Engineer: A phenylalanine on one strand of the target is touched by the binder's strand, loops and first helix alike. The target is a thioester dehydrase family protein from Campylobacter geochelonis, and the design is a 63-residue minibinder.

Target: MKFSIDTLLPHSNDMIMIDEIVEISPEQITAKRLIKEGDVYVSDAKLAGFAMLELMAQTIGAYAGYYAKTNGAKPTLGFLIGSRKFDILKDGIEVGVCVHIKAVCSIQDESGFGVWDGEIYDQKQIYATAKLSVLSPNQETLERMKSE

Starting binder: DWFLAFINFGEPLKLSEILKILRRSPNPEAKKLARITEKYAKENGITDKNFPKDKYKVVKVDQ

Modelled complex:
């Protein structure tokens, strides 16, 4: 299975921060990214630690885009709004490192509220973990809320 | 501690729409996040009119 990431995310190509889906199933996605000079949020040969949350969010966005495309639909709404347990375990990610970004959905209710467990790692270490609150209301739910 | 980030990877949501979704969820974490989000917005003058859709800020919030 291969979709280009730019067809899965609504971002412009210069804002896309993940390279490829490595694994995907109904409950989880793993993406990868080679950190390069000139990437967004890279300075002093490191990707900034706060940008790790954006990596996780885009990975969840790619999950949504993948299943929408597989079902012949447009991507659903997606919006990360908070994290209770965002732990930056390393100061950043060095240029030249290829990280894996894994996100596992633990809760998805009919309101559109979901909780995902995110982790960024390579072969040697874990860089960050987070419990992510994500809103992905379906169109029917949005229409119902807007009429109220 | 909570960290708020408003990262859009689909069609943008307004603050009011975010709060409605959170308040309708049966999950107590969603209701707590709604209170935290609303408090932060009030303290910082954030409304639907100035809600950023192309920018985000990761902020640590005290409960």
């Amino acid at each position: 299975m291969k979709f280009s990431i730019d067809t899965l995310l609504p971002h412009s190509n210069d804002m896309i921060m993940i390279d490829e889906i490595v694994e995907i199933s109904p409950e989880q996605i793993t993406a990868k990214r080679l950190i390069k000079e000139g990437d967004v949020y890279v300075s002093d040969a490191k990707l900034a630690g706060f940008a790790m949350l954006e990596l996780m969010a885009q990975t969840i966005g790619a999950y949504a885009g993948y299943y929408a495309k597989t079902n012949g639909a447009k991507p659903t709404l997606g919006f990360l709004i908070g994290s209770r347990k965002f732990d930056i375990l390393k100061d950043g990610i060095e240029v030249g490192v290829c990280v894996h970004i894994k996100a596992v959905c633990s809760i998805q209710d009919e309101s559109g509220f979901g909780v995902w467990d995110g982790e960024i790692y390579d072969q040697k270490q874990i860089y960050a973990t987070a419990k992510l609150s994500v809103l992905s209301p379906n169109q029917e739910t949005l229409e119902r809320m807007k009429s109220e | 501690d909570w960290f708020l980030a408003f990262i859009n990877f689909g069609e943008p949501l307004k603050l009011s729409e975010i709060l409605k979704i959170l308040r309708r969820s049966p999950n107590p974490e969603a209701k707590k996040l709604a209170r935290i989000t609303e408090k932060y917005a009030k303290e910082n003058g954030i409304t639907d009119k100035n809600f950023p859709k192309d920018k985000y800020k990761v902020v640590k919030v005290d409960q």

Analyst: That residue is Phe79. The structures are models, and every effect on binding is an estimate, untested by experiment. Each mutant is compared with the baseline, the best design so far.

Engineer: Is A5Y a neutral change for binding?

Analyst: Yes, predicted neutral. The binder's Ala5 offers only a backbone hydrogen bond to target Ile81. Tyrosine keeps it, packs against target Leu53 and Leu80, and hydrogen-bonds to the backbone of Gly82 and Ser83, without evident benefit.

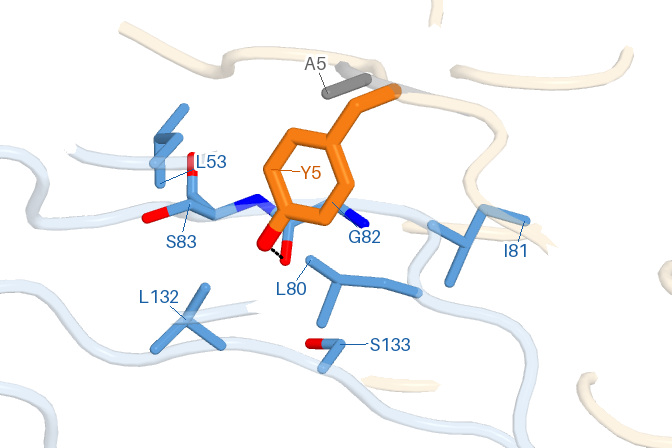
A5Y beside target Leu53, Leu80 and Ser83, with the old side chain gray, the new one orange and target residues blue. Throughout, dashed lines are the polar contacts of just the one model drawn; the discussion ignores those that don't recur across predictions.

Engineer: True or false: A30R changes binding very little.

Analyst: False; predicted binding deteriorates sharply. Ala30, in the binder's second helix, rests against target Phe113. The mutant cannot be placed reliably, perhaps because a long, charged side chain does not fit there.

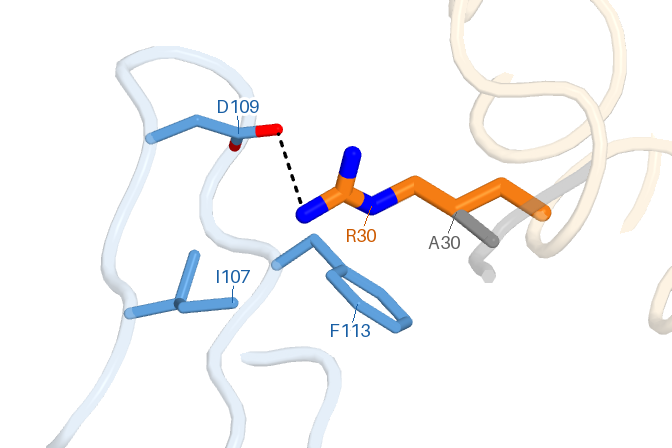
A30R near target Ile107, Asp109 and Phe113.

Engineer: Would D1N+L13F+Y56V be a gain or a loss?

Analyst: Neither, in the models. Binder position 1 still only grazes the target. Phe13 extends leucine's contact with target Phe79 to Leu77, Gly78 and Pro137, while Val56 keeps target Glu54 and adds Tyr41. Individual effects could be cancelling.

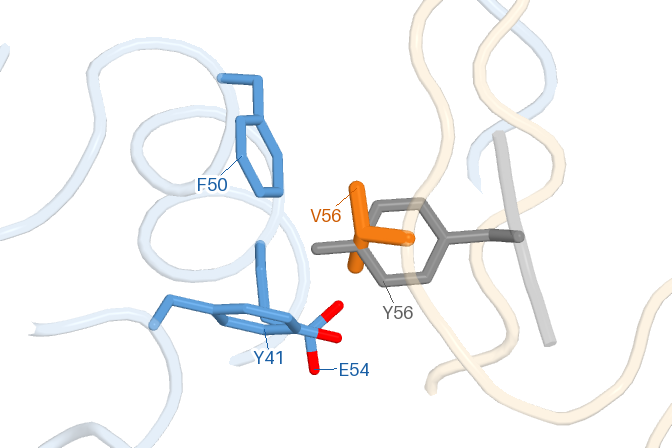
Y56V with target Tyr41, Phe50 and Glu54.

Engineer: Tighter or looser after E11Y?

Analyst: Neither, by prediction. In this binder loop, tyrosine keeps glutamate's contact with target Leu77 and reaches Leu142. Binder Glu17 loses its salt bridge to target Lys146, possibly offsetting that.

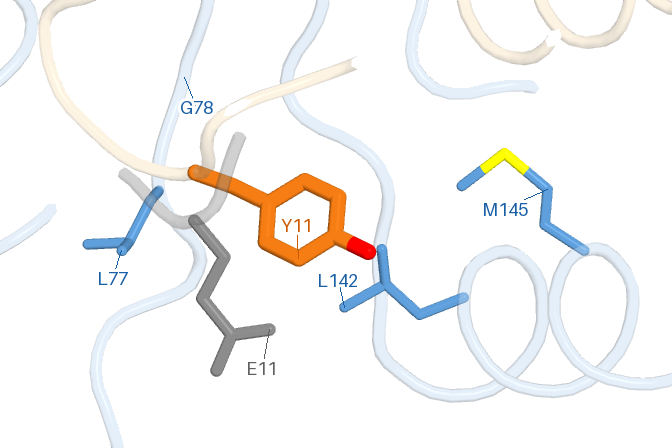
E11Y near target Leu77 and Leu142.

Engineer: Is L4R+I7M+E17K neutral?

Analyst: No, it is predicted to be strongly detrimental. Binder position 4 remains peripheral. On the binder's second strand, Met7 loses isoleucine's packing against target Leu53 and Glu54. Lys17 touches target Met145 but cannot form a salt bridge with Lys146. No swap can be blamed alone.

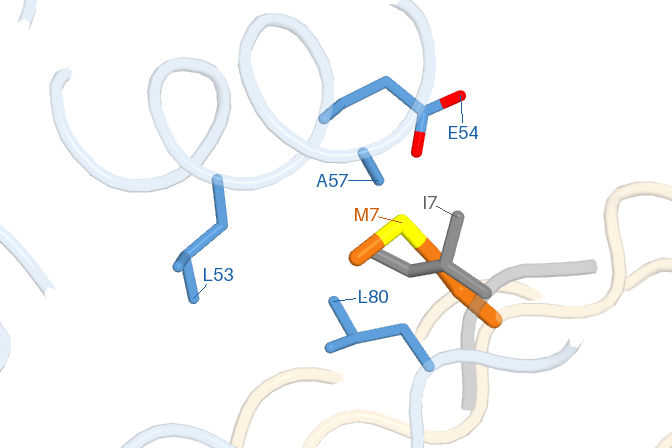
I7M among target Leu53, Glu54, Ala57 and Leu80.

Engineer: True or false: K20Q makes little difference.

Analyst: True, as modelled. In the binder's first helix, glutamine lies against target Met145 as lysine does and adds a hydrogen bond to its backbone. The positive charge seems dispensable.

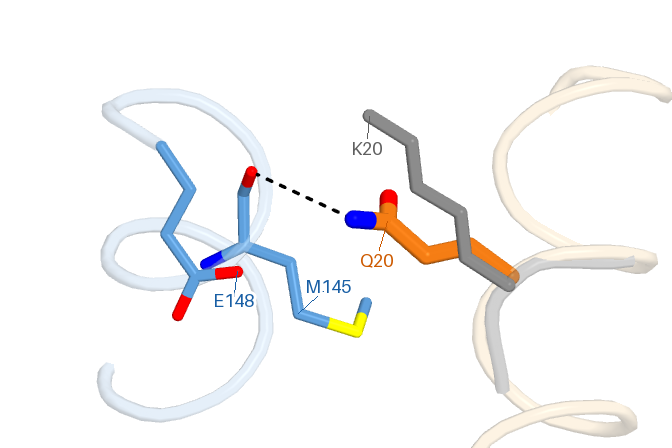
K20Q beside target Met145 and Glu148.

Engineer: Gain or loss from F6L+L33N+Y56H?

Analyst: A predicted loss. The binder's Leu6 keeps target Phe79 but loses the ring's contact with Ile81. Asn33 puts a polar group against that isoleucine while bonding to target Ser133, and His56 moves from target Glu54 to His11 and Met15. Poorer nonpolar cover for Ile81 is one possible cause.

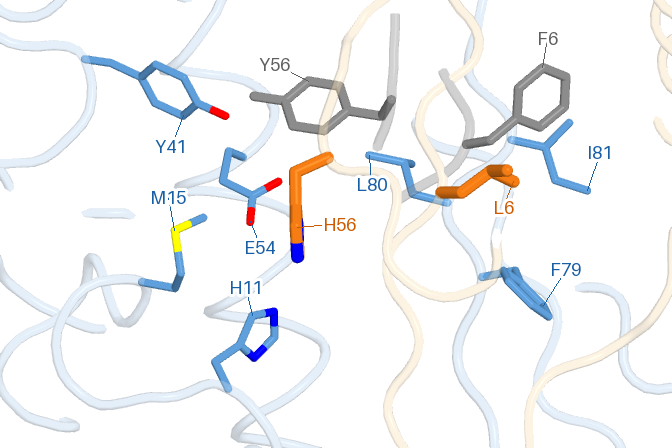
Y56H and F6L with target His11, Met15, Glu54, Phe79 and Ile81.

Engineer: Tighter or looser with L4I+I18E+I21V?

Analyst: Looser, the models suggest. Binder position 4 again hardly participates. Glu18 places a charge against target Phe79 and Leu135 and loses Ile81, while Val21 keeps isoleucine's partners and adds target Gly112. Charge on a greasy patch is a plausible but unisolated cause.

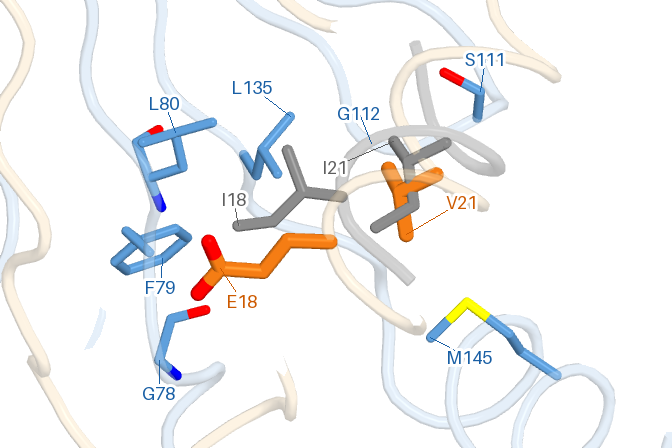
I21V and I18E near target Phe79, Gly112, Leu135 and Met145.

Engineer: Is E11L neutral?

Analyst: No, it is predicted to be beneficial, and becomes the baseline. Where glutamate touches only target Leu77, leucine also packs against Gly78, Pro137 and Leu142, with a backbone hydrogen bond to Gly78. It probably fits this nonpolar corner better than either glutamate or the bulkier tyrosine.

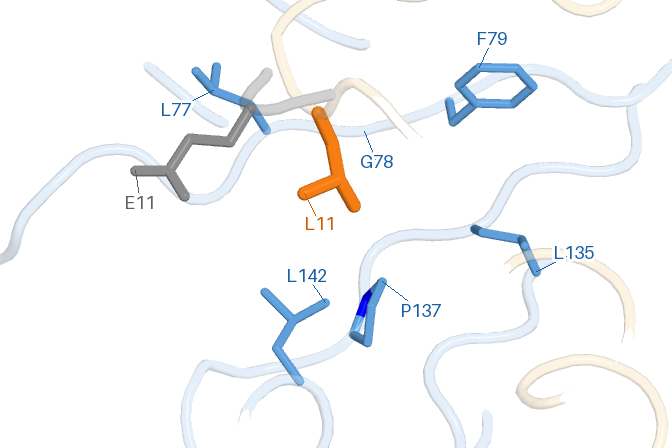
E11L among target Leu77, Gly78, Pro137 and Leu142.

Engineer: True or false: E17Q barely matters.

Analyst: False; computed binding deteriorates. Glutamine hydrogen-bonds to the backbone of target Met145 but gives up the Lys146 salt bridge, and binder Phe6 loses its backbone bonds to the target. The charge probably helps, although E11Y loses that bridge without a net penalty.

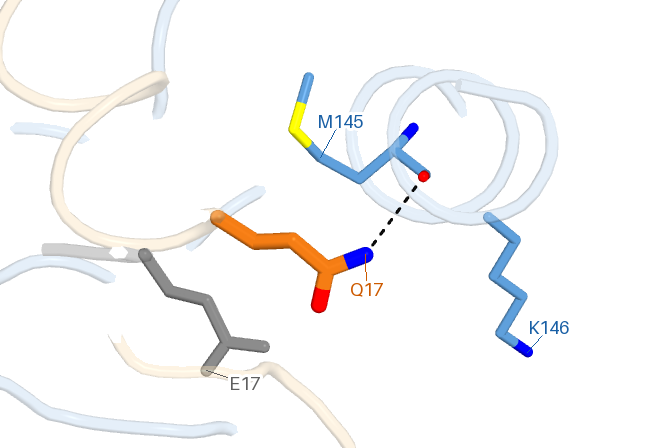
E17Q beside target Met145 and Lys146.

Engineer: Would F3H+N8P+N27H be a gain or a loss?

Analyst: A predicted gain, so all three join E11L in the baseline. The binder's His3 preserves contacts with target Ser83 and Phe86, and Pro8 stays against Phe79. His27 adds target Ile107 to Phe113, and binder Asp1 gains a backbone bond to target Lys85. Proline might also stiffen the strand, but the credit cannot be divided.

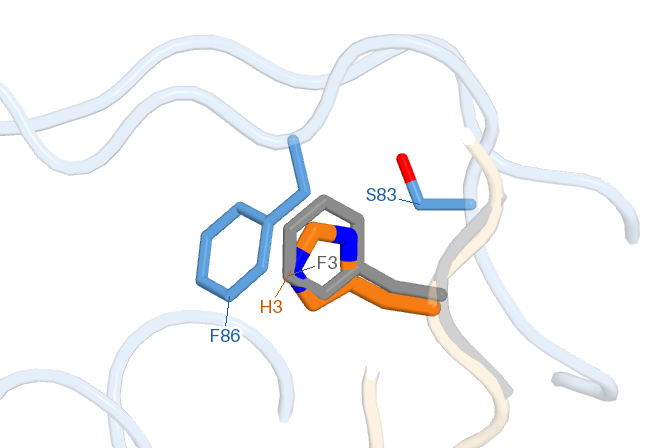
F3H with target Ser83 and Phe86.

Engineer: Tighter or looser after I18V?

Analyst: Neither, really, in the models. From the binder's first helix, valine still reaches target Phe79, Ile81 and Leu135, so a slightly smaller nonpolar side chain seems sufficient.

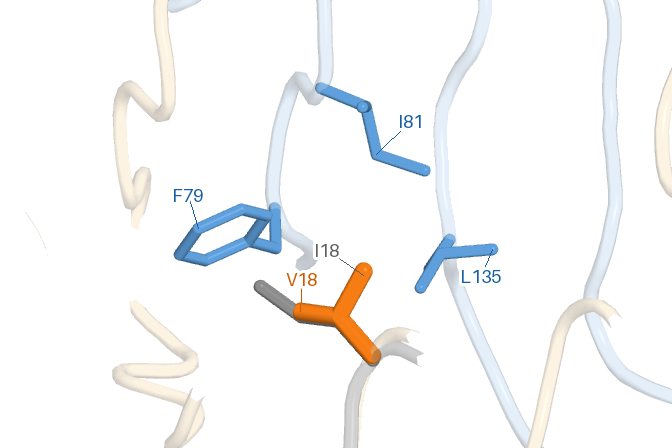
I18V against target Phe79, Ile81 and Leu135.

Engineer: Is P8A+F9M+V58H neutral?

Analyst: No, it is expected to be detrimental. The binder's Ala8 still touches target Phe79, and Met9 keeps phenylalanine's partners, including target Ala57, Ile60 and Val134. His58 loses valine's contact with target Phe86, and binder Ile7 slips off target Leu53 and Glu54. Methionine may fill the pocket less well, but any of the swaps could contribute.

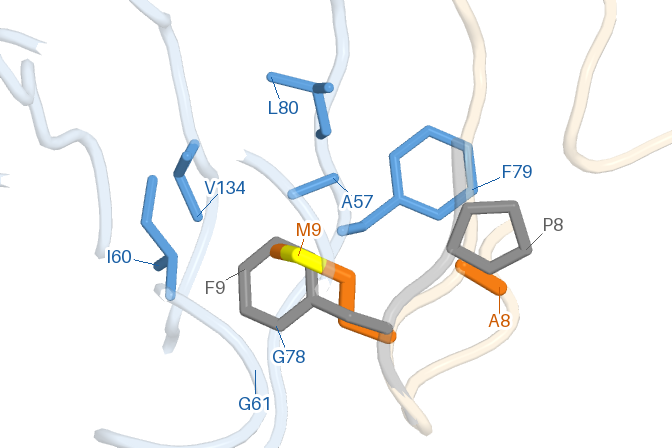
F9M and P8A near target Ala57, Ile60, Phe79 and Val134.

Engineer: True or false: A5F changes little.

Analyst: False; predicted binding worsens. The ring adds packing that alanine lacks, including target Leu53, Leu80 and Leu132, while binder Ile7 loses target Glu54. Unlike tyrosine, it has no hydroxyl to bond with the target backbone, which might matter, though the two baselines differ.

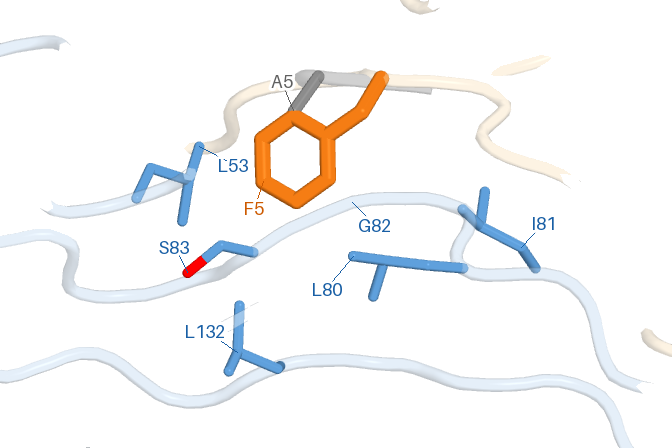
A5F among target Leu53, Leu80, Ser83 and Leu132.

Engineer: Gain or loss from K55P?

Analyst: Neither is predicted. This binder loop position makes no lasting target contact as lysine or proline, which probably explains the tolerance.

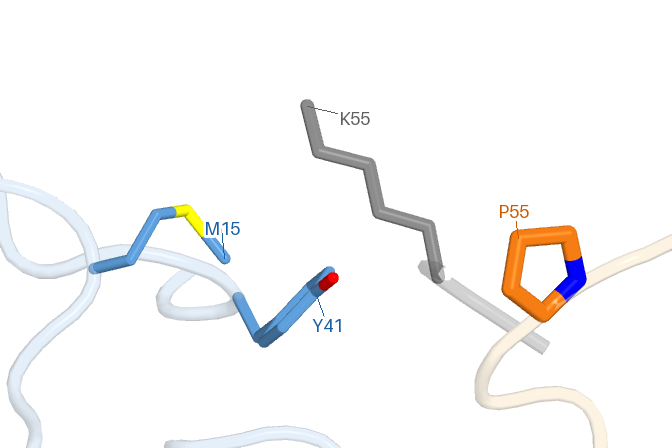
K55P with target Met15 and Tyr41.

Engineer: Tighter or looser after L11S+E17M+H27L?

Analyst: Much looser, by prediction. Of leucine's partners, the binder's Ser11 keeps only target Leu77. Met17 trades the salt bridge to target Lys146 for packing, and Leu27 exchanges target Ile107 for Asp109. Single swaps implicate positions 11 and 17, but their shares here are unknown.

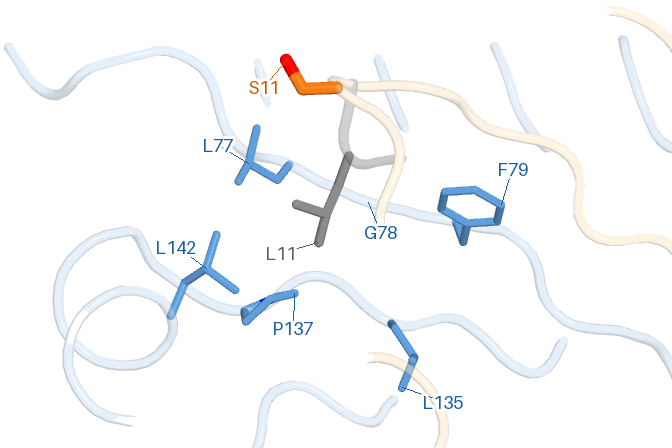
L11S near target Leu77, Gly78, Pro137 and Leu142.

Engineer: Which design comes out best?

Analyst: The one carrying F3H+N8P+E11L+N27H, predicted to bind far better than the start, with a confidently modelled interface.

Final binder: DWHLAFIPFGLPLKLSEILKILRRSPHPEAKKLARITEKYAKENGITDKNFPKDKYKVVKVDQ

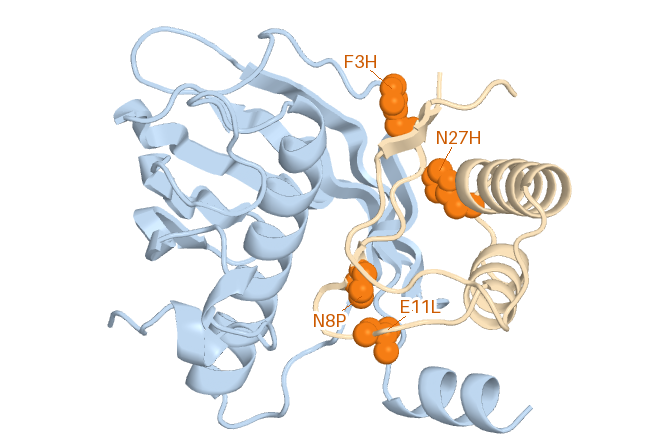
The final complex, with the target pale blue, the binder pale orange and side chains that differ from the start as orange spheres.

Engineer: So what does this target want from a binder?

Analyst: The predictions favor backbone pairing along the target from Gly78 to Lys85, surrounded by well-fitted nonpolar side chains. On the binder, that means Ile7 against target Leu53, Phe9 in the pocket by Ile60, and Leu11 by Pro137 and Leu142. Binder Phe6, Leu33 and isoleucine or valine at 18 cover the target's Phe79 and Ile81 patch. Support for positions 6, 7, 9 and 33 comes only from contacts and combined swaps.

The models also favor an acidic residue at binder position 17 facing target Lys146, small Ala30 against target Phe113, and His3, Pro8 and His27 as a set. They argue against arginine at 30, phenylalanine at 5 and, less certainly, charge at 18 or serine at 11. Extra contacts alone do not reliably improve predicted binding.